Side-chain replacements in a nanobody against GMP/IMP nucleotidase

The target was a bacterial GMP/IMP nucleotidase: MQINWNEIDTVLLDMDGTLLDRHFDDHFWLEHLPKRFAAKNGIALDAAKEKLYAMFRSQENTLNWTDLDYWSEQVGLDIPMLKLEIEHLIAVHPDVIEFLGFLRSSGKTVHLVTNAHGKTLSLKMKKTRLGPYFDEIISAHDLGLPKEEGAFWGELQKKIPYDPARTMLGEDSETNLRTADEYGIKHLIYISAPNSQLPPKPSERFISVRTFGELF

The starting nanobody, numbered sequentially along its chain, was: EVQLVESGGGTVQPGGSLRLSCEVSGTISNIKLMGWDRQAPGKQRELVATIGLRGATVYADSVKGRFAISRDKDKNTVYLEMNNLKPEDTAVYYCDVRKIEAGDPEGNKSWGQGTQVTVSS

In silico complex, binder last:
């Protein structure tokens, strides 16, 4: 893997799947929440899963996808409380802390840029203590549009100045890397192992790493 | 490994009706959801309707009450009945299926090639 760090002034980093193990999120939405929903509504687990998956499908690529207040209302459960029940699954990916230390010691500006809702972000920053490594922490909810929309990167640039031609973005979403690519962000890195329970799957389009240890 | 073939598109006047069909074949045993998205020129792809194997349905607000999704389990076919069509319904309509597994919470997606619906004003 060859990155010329002299070409990079700013590093934008996604949170879930990129810095943090996505197993927590996949397990919560696909298993934990459905179990609680089934119990609340007195229905079979398979029926609860089907209903929830159809509802999730309807909100793909929208801010509602990650909005814990929206989902608490839709399912009649306290989603933030349910996330606390499995917070022990929140974990930092290998080499992340070392990589963040390398970026700071190299004089780079480092921002966390996530679609995550503020309540999820607060839980994860408290659990992982990663906050001090970032110059700014930006939720898509603060900007009013998700990273899947191309206009996101321009709205981000209004809030935190960066030069796209001298910026690296680390992401576990090819869709978000595509919208960033179209905006002109020059250095795009795909995370091929977002979930510790699953094998790595590299991108066919973007430079891929399993861990950030491959970059320094 | 999943093949999807859409049909039933065409040109219709405002207020008219169309019925779209999507035949699904190949490795279908782990499919959880079937549905329809649409994409108008210069617009983002958006959900139209989705249906689960147990009959759960979700519709976009813009089509609720006008469109009906259904499936024929015996033929592995999903249908979209579109009534009271409006010029803003003009788009390419894509059939899709979702497996929905860990590692891809949006589901493992497969799409057809699409069928054009044009509502002439």
């Amino acid at each position: 893997m060859q990155i010329n760090w002299n070409e990079i002034d700013t590093v934008l980093l996604d949170m879930d799947g990129t810095l943090l193990d996505r197993h927590f999120d996949d397990h919560f939405w696909l298993e934990h929440l459905p179990k609680r929903f089934a119990a609340k509504n007195g229905i079979a687990l398979d029926a609860a899963k089907e209903k929830l998956y159809a509802m999730f499908r309807s909100q793909e690529n929208t801010l509602n996808w990650t909005d814990l207040d929206y989902w608490s209302e839709q399912v009649g459960l306290d989603i933030p409380m349910l996330k606390l029940e499995i917070e022990h699954l929140i974990a930092v990916h290998p080499d992340v802390i070392e990589f963040l230390g390398f970026l700071r010691s190299s004089g780079k500006t480092v921002h966390l840029v996530t679609n995550a809702h503020g309540k999820t972000l607060s839980l994860k920053m408290k659990k992982t203590r990663l906050g001090p490594y970032f110059d700014e922490i930006i939720s898509a909810h603060d900007l009013g549009l998700p990273k899947e929309e191309g206009a996101f990167w321009g709205e981000l640039q209004k809030k935190i100045p960066y030069d796209p031609a001298r910026t690296m973005l680390g992401e576990d979403s090819e869709t978000n890397l595509r919208t960033a690519d179209e905006y002109g962000i020059k250095h795009l890195i795909y995370i091929s192992a977002p979930n510790s329970q699953l094998p790595p799957k590299p991108s066919e389009r973007f430079i891929s790493v399993r861990t950030f240890g491959e970059l320094f | 490994e999943v093949q999807l073939v859409e049909s039933g598109g065409g040109t219709v006047q405002p207020g008219g009706s169309l019925r779209l069909s999507c035949e699904v074949s190949g490795t279908i045993s782990n499919i959880k959801l079937m549905g329809w998205d649409r994409q108008a020129p210069g617009k983002q792809r958006e959900l139209v309707a989705t249906i689960g194997l147990r009959g759960a349905t979700v519709y976009a607000d813009s089509v609720k009450g006008r469109f009906a999704i259904s499936r024929d389990k015996d033929k592995n076919t999903v249908y979209l009945e579109m009534n009271n069509l409006k010029p803003e319904d003009t788009a390419v309509y894509y059939c899709d299926v979702r497996k929905i597994e860990a590692g891809d919470p949006e589901g493992n997606k497969s799409w057809g090639q699409g069928t054009q619906v044009t509502v002439s004003s």

All structures here were computer models, and every effect on binding was predicted from them, not measured.

The first mutant was R54G, in CDR2. The binder's Arg54 formed a salt bridge with target Asp46, lay against Ala47 and Glu50, and hydrogen-bonded to Glu50 through its backbone. The replacement was expected to hurt badly, and the mutant could not be placed reliably on the target. Glycine probably left that stretch of helix uncovered, and may also have loosened the loop.

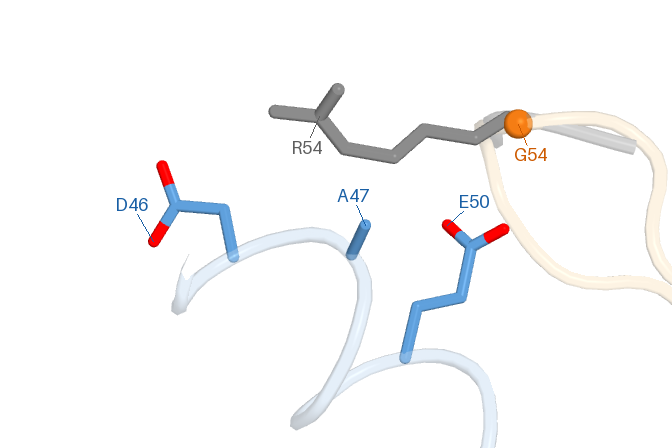
R54G overlaid on the parent's pose, with the old side chain in gray, the new residue in orange and target Asp46, Ala47 and Glu50 in blue. These views use one predicted model apiece and draw its polar contacts as dashes; only those that persist from model to model count as bonds in the text.

D96E lengthened the binder's Asp96, a CDR3 residue salt-bridged to target Arg57. This too was expected to hurt severely. No dependable binding pose emerged even though the charge was kept, which suggested that the position of the carboxylate mattered and that an extra methylene misplaced it.

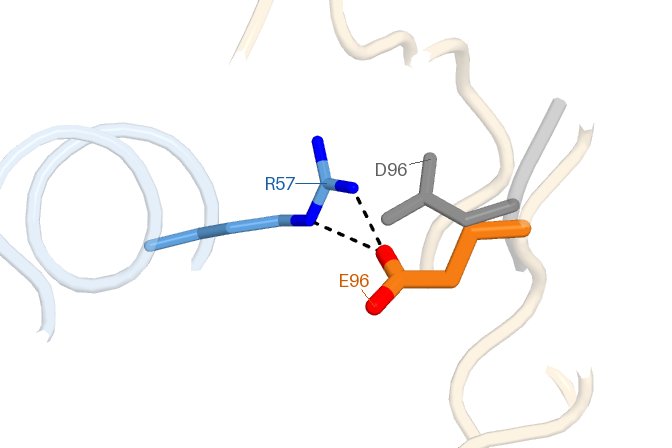
D96E beside target Arg57.

In CDR2, T50H replaced a threonine that rested against target Ala54 and Arg57. The prediction was that it would hurt a great deal, and the model gave no convincing complex. A histidine ring needs much more room than threonine, and there was probably too little so close to the target helix.

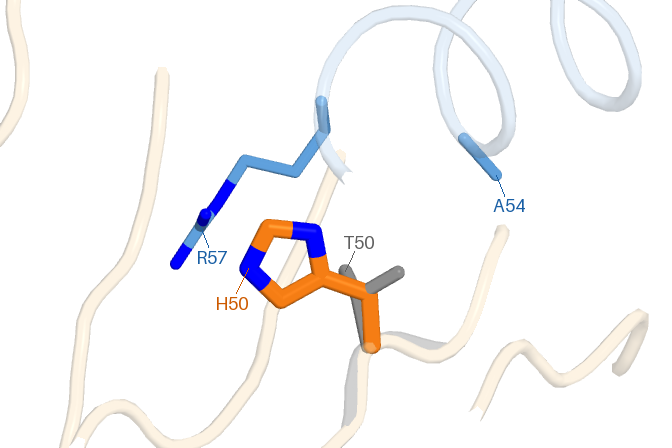
T50H overlaid on the parent's pose, with target Ala54 and Arg57.

D96G returned to the aspartate paired with target Arg57 and removed its side chain. It was expected to do serious harm, again leaving the pose uncertain. Together with the glutamate mutant, it suggested that Arg57 needed both a negative charge here and the short reach of aspartate.

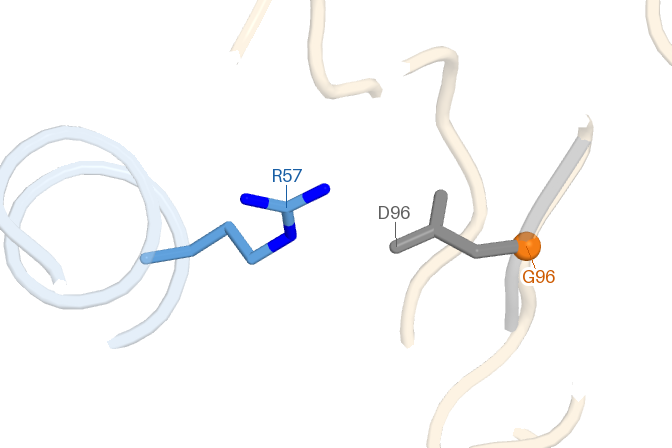
D96G overlaid on the parent's pose, with target Arg57.

Next came L33Y in CDR1, where the binder's leucine touched target Tyr53, Ala54 and Arg57. Tyrosine was expected to hurt heavily. There was no trustworthy pose from which to read contacts, but a long, rigid ring with a polar tip may have fitted poorly into the space leucine occupied.

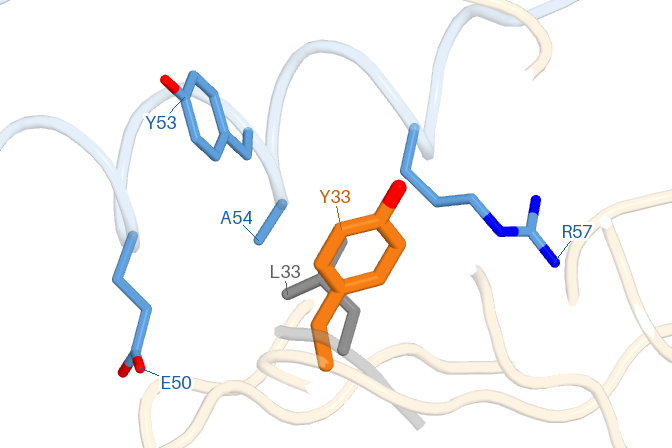
L33Y overlaid on the parent's pose, with target Glu50, Tyr53, Ala54 and Arg57.

With the starting design still the parent, R54M changed the arginine that paired with target Asp46 and lay along Ala47 and Glu50. This replacement was expected to help, and the mutant became the parent. Met54 lay against the same target residues and kept the backbone hydrogen bond to Glu50, while elsewhere binder Glu106 gained a hydrogen bond to target Thr175. The salt bridge was evidently dispensable. What arginine and methionine share, and glycine lacks, is a long, flexible side chain able to cover the helix surface, and that was the likelier requirement.

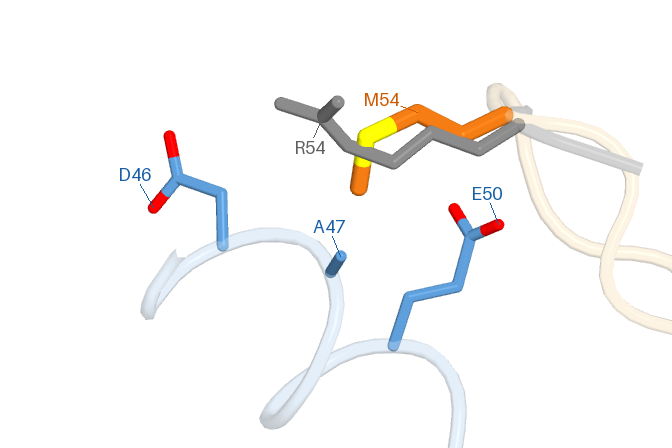
R54M with target Asp46, Ala47 and Glu50.

L33A shortened the CDR1 leucine that contacted target Tyr53, Ala54 and Arg57. Relative to the new parent, it was expected to hurt greatly, and no reliable pose was found. A lone methyl group probably could not reach the helix, leaving a gap where leucine had supplied nonpolar contact.

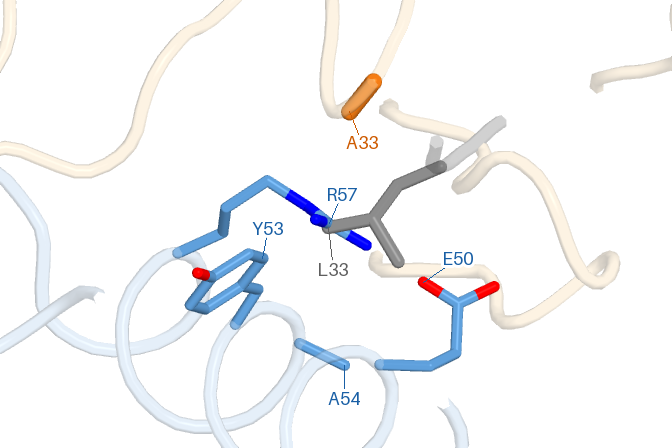
L33A with target Glu50, Tyr53, Ala54 and Arg57.

R98Q neutralized a CDR3 arginine with mixed surroundings: it formed a salt bridge with target Glu60 but also leaned on the like-charged Arg57. On balance the replacement was expected to hurt. Gln98 only grazed those residues, so the lost salt bridge and packing apparently outweighed any relief from repulsion. Binder Lys109 also ended up near target Arg57, creating a new pairing of like charges.

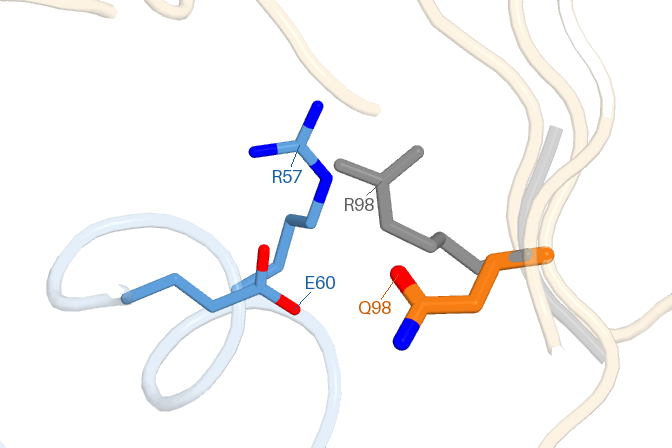
R98Q with target Arg57 and Glu60.

The next mutant, A56T, altered a CDR2 alanine that touched target Glu50 and hydrogen-bonded to it through the backbone. Threonine was expected to help, and it was carried forward alongside Met54. Thr56 preserved those contacts, added a side-chain hydrogen bond to Glu50 and reached target Lys51. The likely benefit was a small hydroxyl-bearing side chain beside a glutamate already held by the loop's backbone.

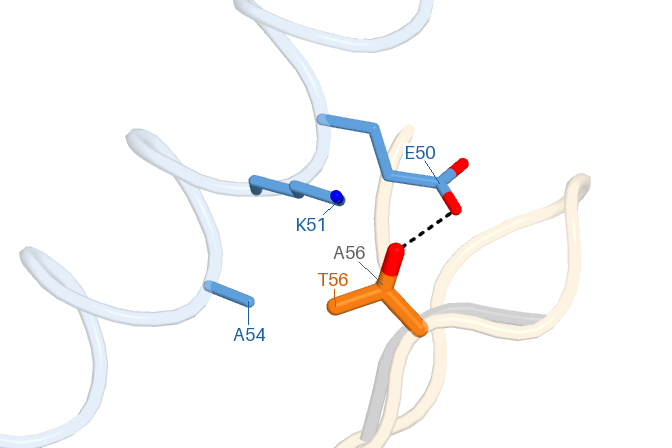
A56T with target Glu50, Lys51 and Ala54.

L33F put phenylalanine in place of the binder leucine lying against target Tyr53, Ala54 and Arg57. The change was expected to hurt. Phe33 kept Tyr53 and Ala54 but contacted Glu50 instead of Arg57. Binder Val58 picked up target Ser58, while binder Thr56 lost Lys51 and binder Asp104 lost a salt bridge to target Lys201. The ring seemed to shift the way the nanobody sat. With alanine and tyrosine also disfavored, leucine's size and shape looked like the best match among those tried.

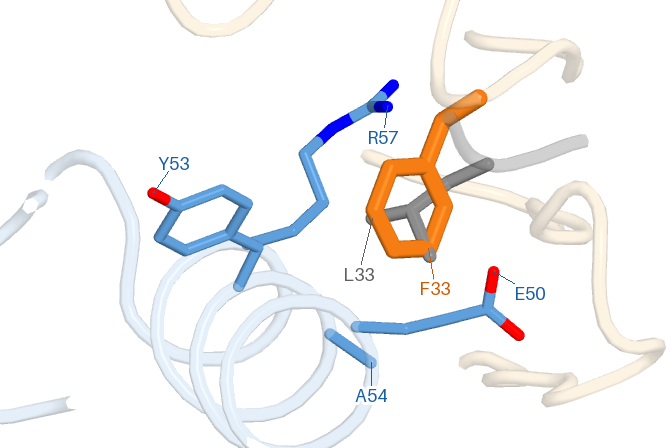
L33F with target Glu50, Tyr53, Ala54 and Arg57.

One position earlier in CDR1, K32I replaced a lysine that only brushed target Glu50. This was also expected to hurt. Ile32 made real contact with target Lys49, Glu50 and Tyr53, and binder Asp104 met target Leu198. However, binder Leu33 came away from Arg57, binder Ile100 from Tyr53, and binder Ala102 from Asp26. The new packing at the edge of the interface probably came at the expense of more useful contacts.

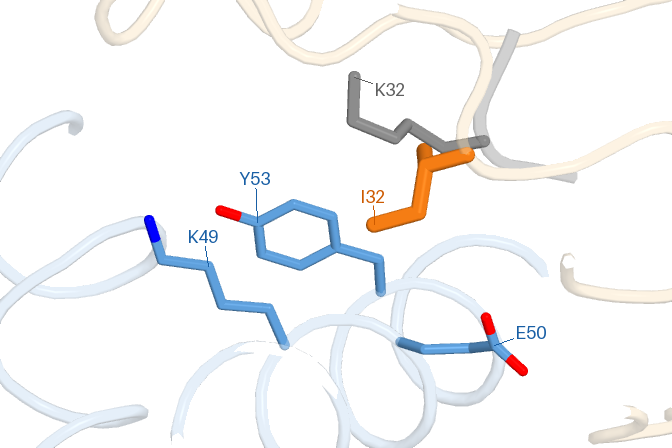
K32I with target Lys49, Glu50 and Tyr53.

G52N added a side chain to a CDR2 glycine that had only marginal contact with target Glu50. The expected harm was large, with no credible placement of the binder. Glycine takes little room and allows unusual backbone angles, so asparagine may have crowded or reshaped the adjoining turn, whose backbone held Glu50.

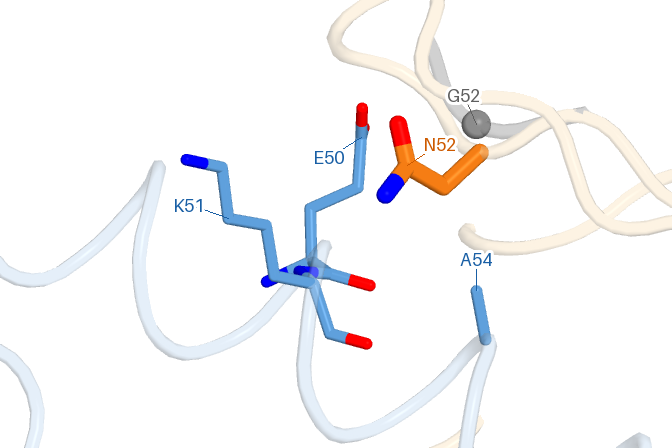
G52N overlaid on the parent's pose, with target Glu50, Lys51 and Ala54.

T56L exchanged the binder threonine that hydrogen-bonded to target Glu50 and touched both Glu50 and Lys51. Leucine was expected to hurt sharply. It retained the packing and the backbone hydrogen bond but could not make the side-chain one. That supported a role for the hydroxyl, although alanine had lacked it too, so leucine's bulk beside charged residues may have added to the penalty.

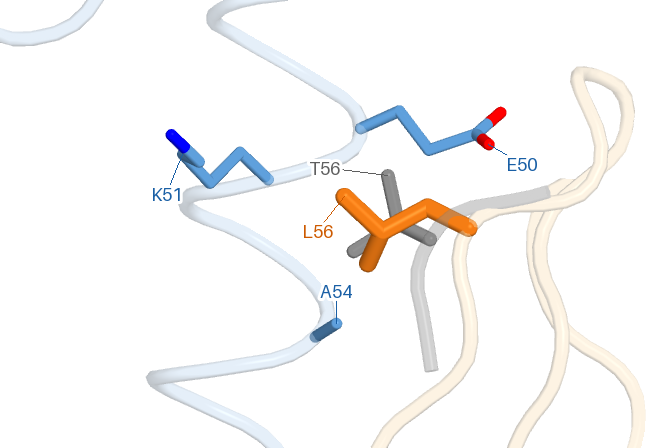
T56L with target Glu50, Lys51 and Ala54.

In CDR3, A102R replaced an alanine that sat against target Asp26. The arginine was expected to hurt binding. Despite its charge, it formed no salt bridge with Asp26 and merely skimmed that residue and Leu30, while binder Thr56 lost contact with target Lys51. The long side chain probably could not settle where the methyl group had fitted.

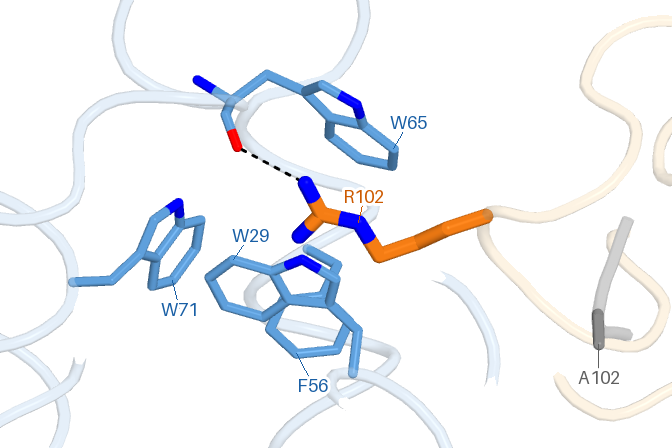
A102R, with the parent overlaid on the mutant's pose and target Trp29, Phe56, Trp65 and Trp71 drawn.

I100F changed a CDR3 isoleucine whose contact was with target Tyr53. This mutant was expected to help and became the parent. Phe100 kept Tyr53 and also reached target Leu30, Phe56 and Arg57. Binder Lys32 gained contact with Tyr53, although binder Thr56 lost Lys51. The ring appeared to fill a largely hydrophobic, aromatic patch that isoleucine had only partly covered.

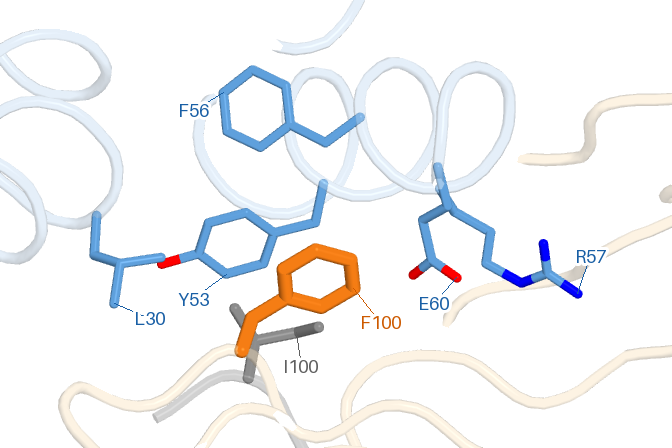
I100F with target Leu30, Tyr53, Phe56, Arg57 and Glu60.

V58A trimmed a CDR2 valine that touched target Ala54. It was expected to make little difference, and the parent was retained. Ala58 scarcely reached Ala54, and binder Leu33 lost its contact with that residue as well. This suggested that these particular contacts with Ala54 contributed little.

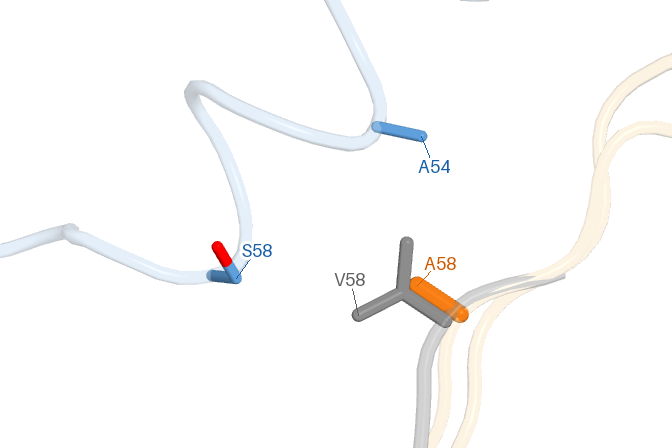
V58A with target Ala54 and Ser58.

The best design was R54M+A56T+I100F, which had a confidently modelled interface and was predicted to bind far better than the start: EVQLVESGGGTVQPGGSLRLSCEVSGTISNIKLMGWDRQAPGKQRELVATIGLMGTTVYADSVKGRFAISRDKDKNTVYLEMNNLKPEDTAVYYCDVRKFEAGDPEGNKSWGQGTQVTVSS

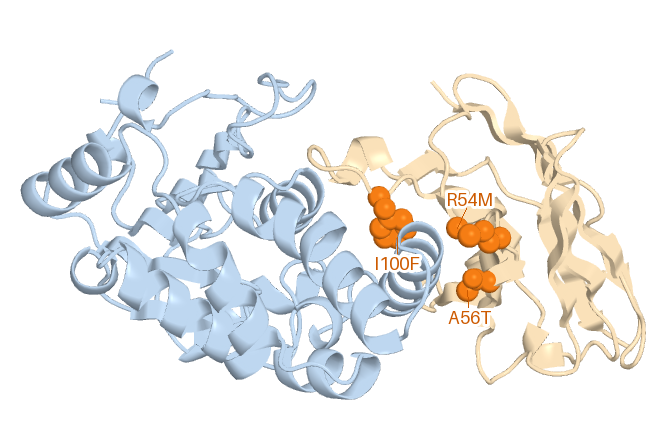
The whole final complex, with the target in pale blue, the binder in pale orange and the side chains of R54M+A56T+I100F as orange spheres.

Overall, the predictions favored a binder that gripped the target helix running through Asp46 to Ser58, especially at Glu50 and Arg57. Glu50 was held by the backbone of binder residues 53 to 56, with threonine's hydroxyl preferred at 56, glycine kept at 52, and a long side chain at 54, where methionine outdid arginine. Target Arg57 paired with binder Asp37 and Asp96, and the latter tolerated neither lengthening nor removal. Just beyond the helix, target Glu60 paired with binder Arg98 and Lys109, and Arg98 was worth keeping despite its closeness to Arg57. Asp37 and Lys109 were never varied, so their importance rested on modelled contacts alone.

For nonpolar contact, the predictions favored phenylalanine at binder position 100, facing target Leu30, Tyr53 and Phe56, and leucine at 33, while position 58 accepted valine or alanine. They argued against rings or alanine at 33, glycine at 54, isoleucine at 32, and the larger side chains tried at 50, 52 and 102, as well as leucine at 56. Added size was favored only where it made new contacts while leaving the hold on Glu50 and Arg57 intact.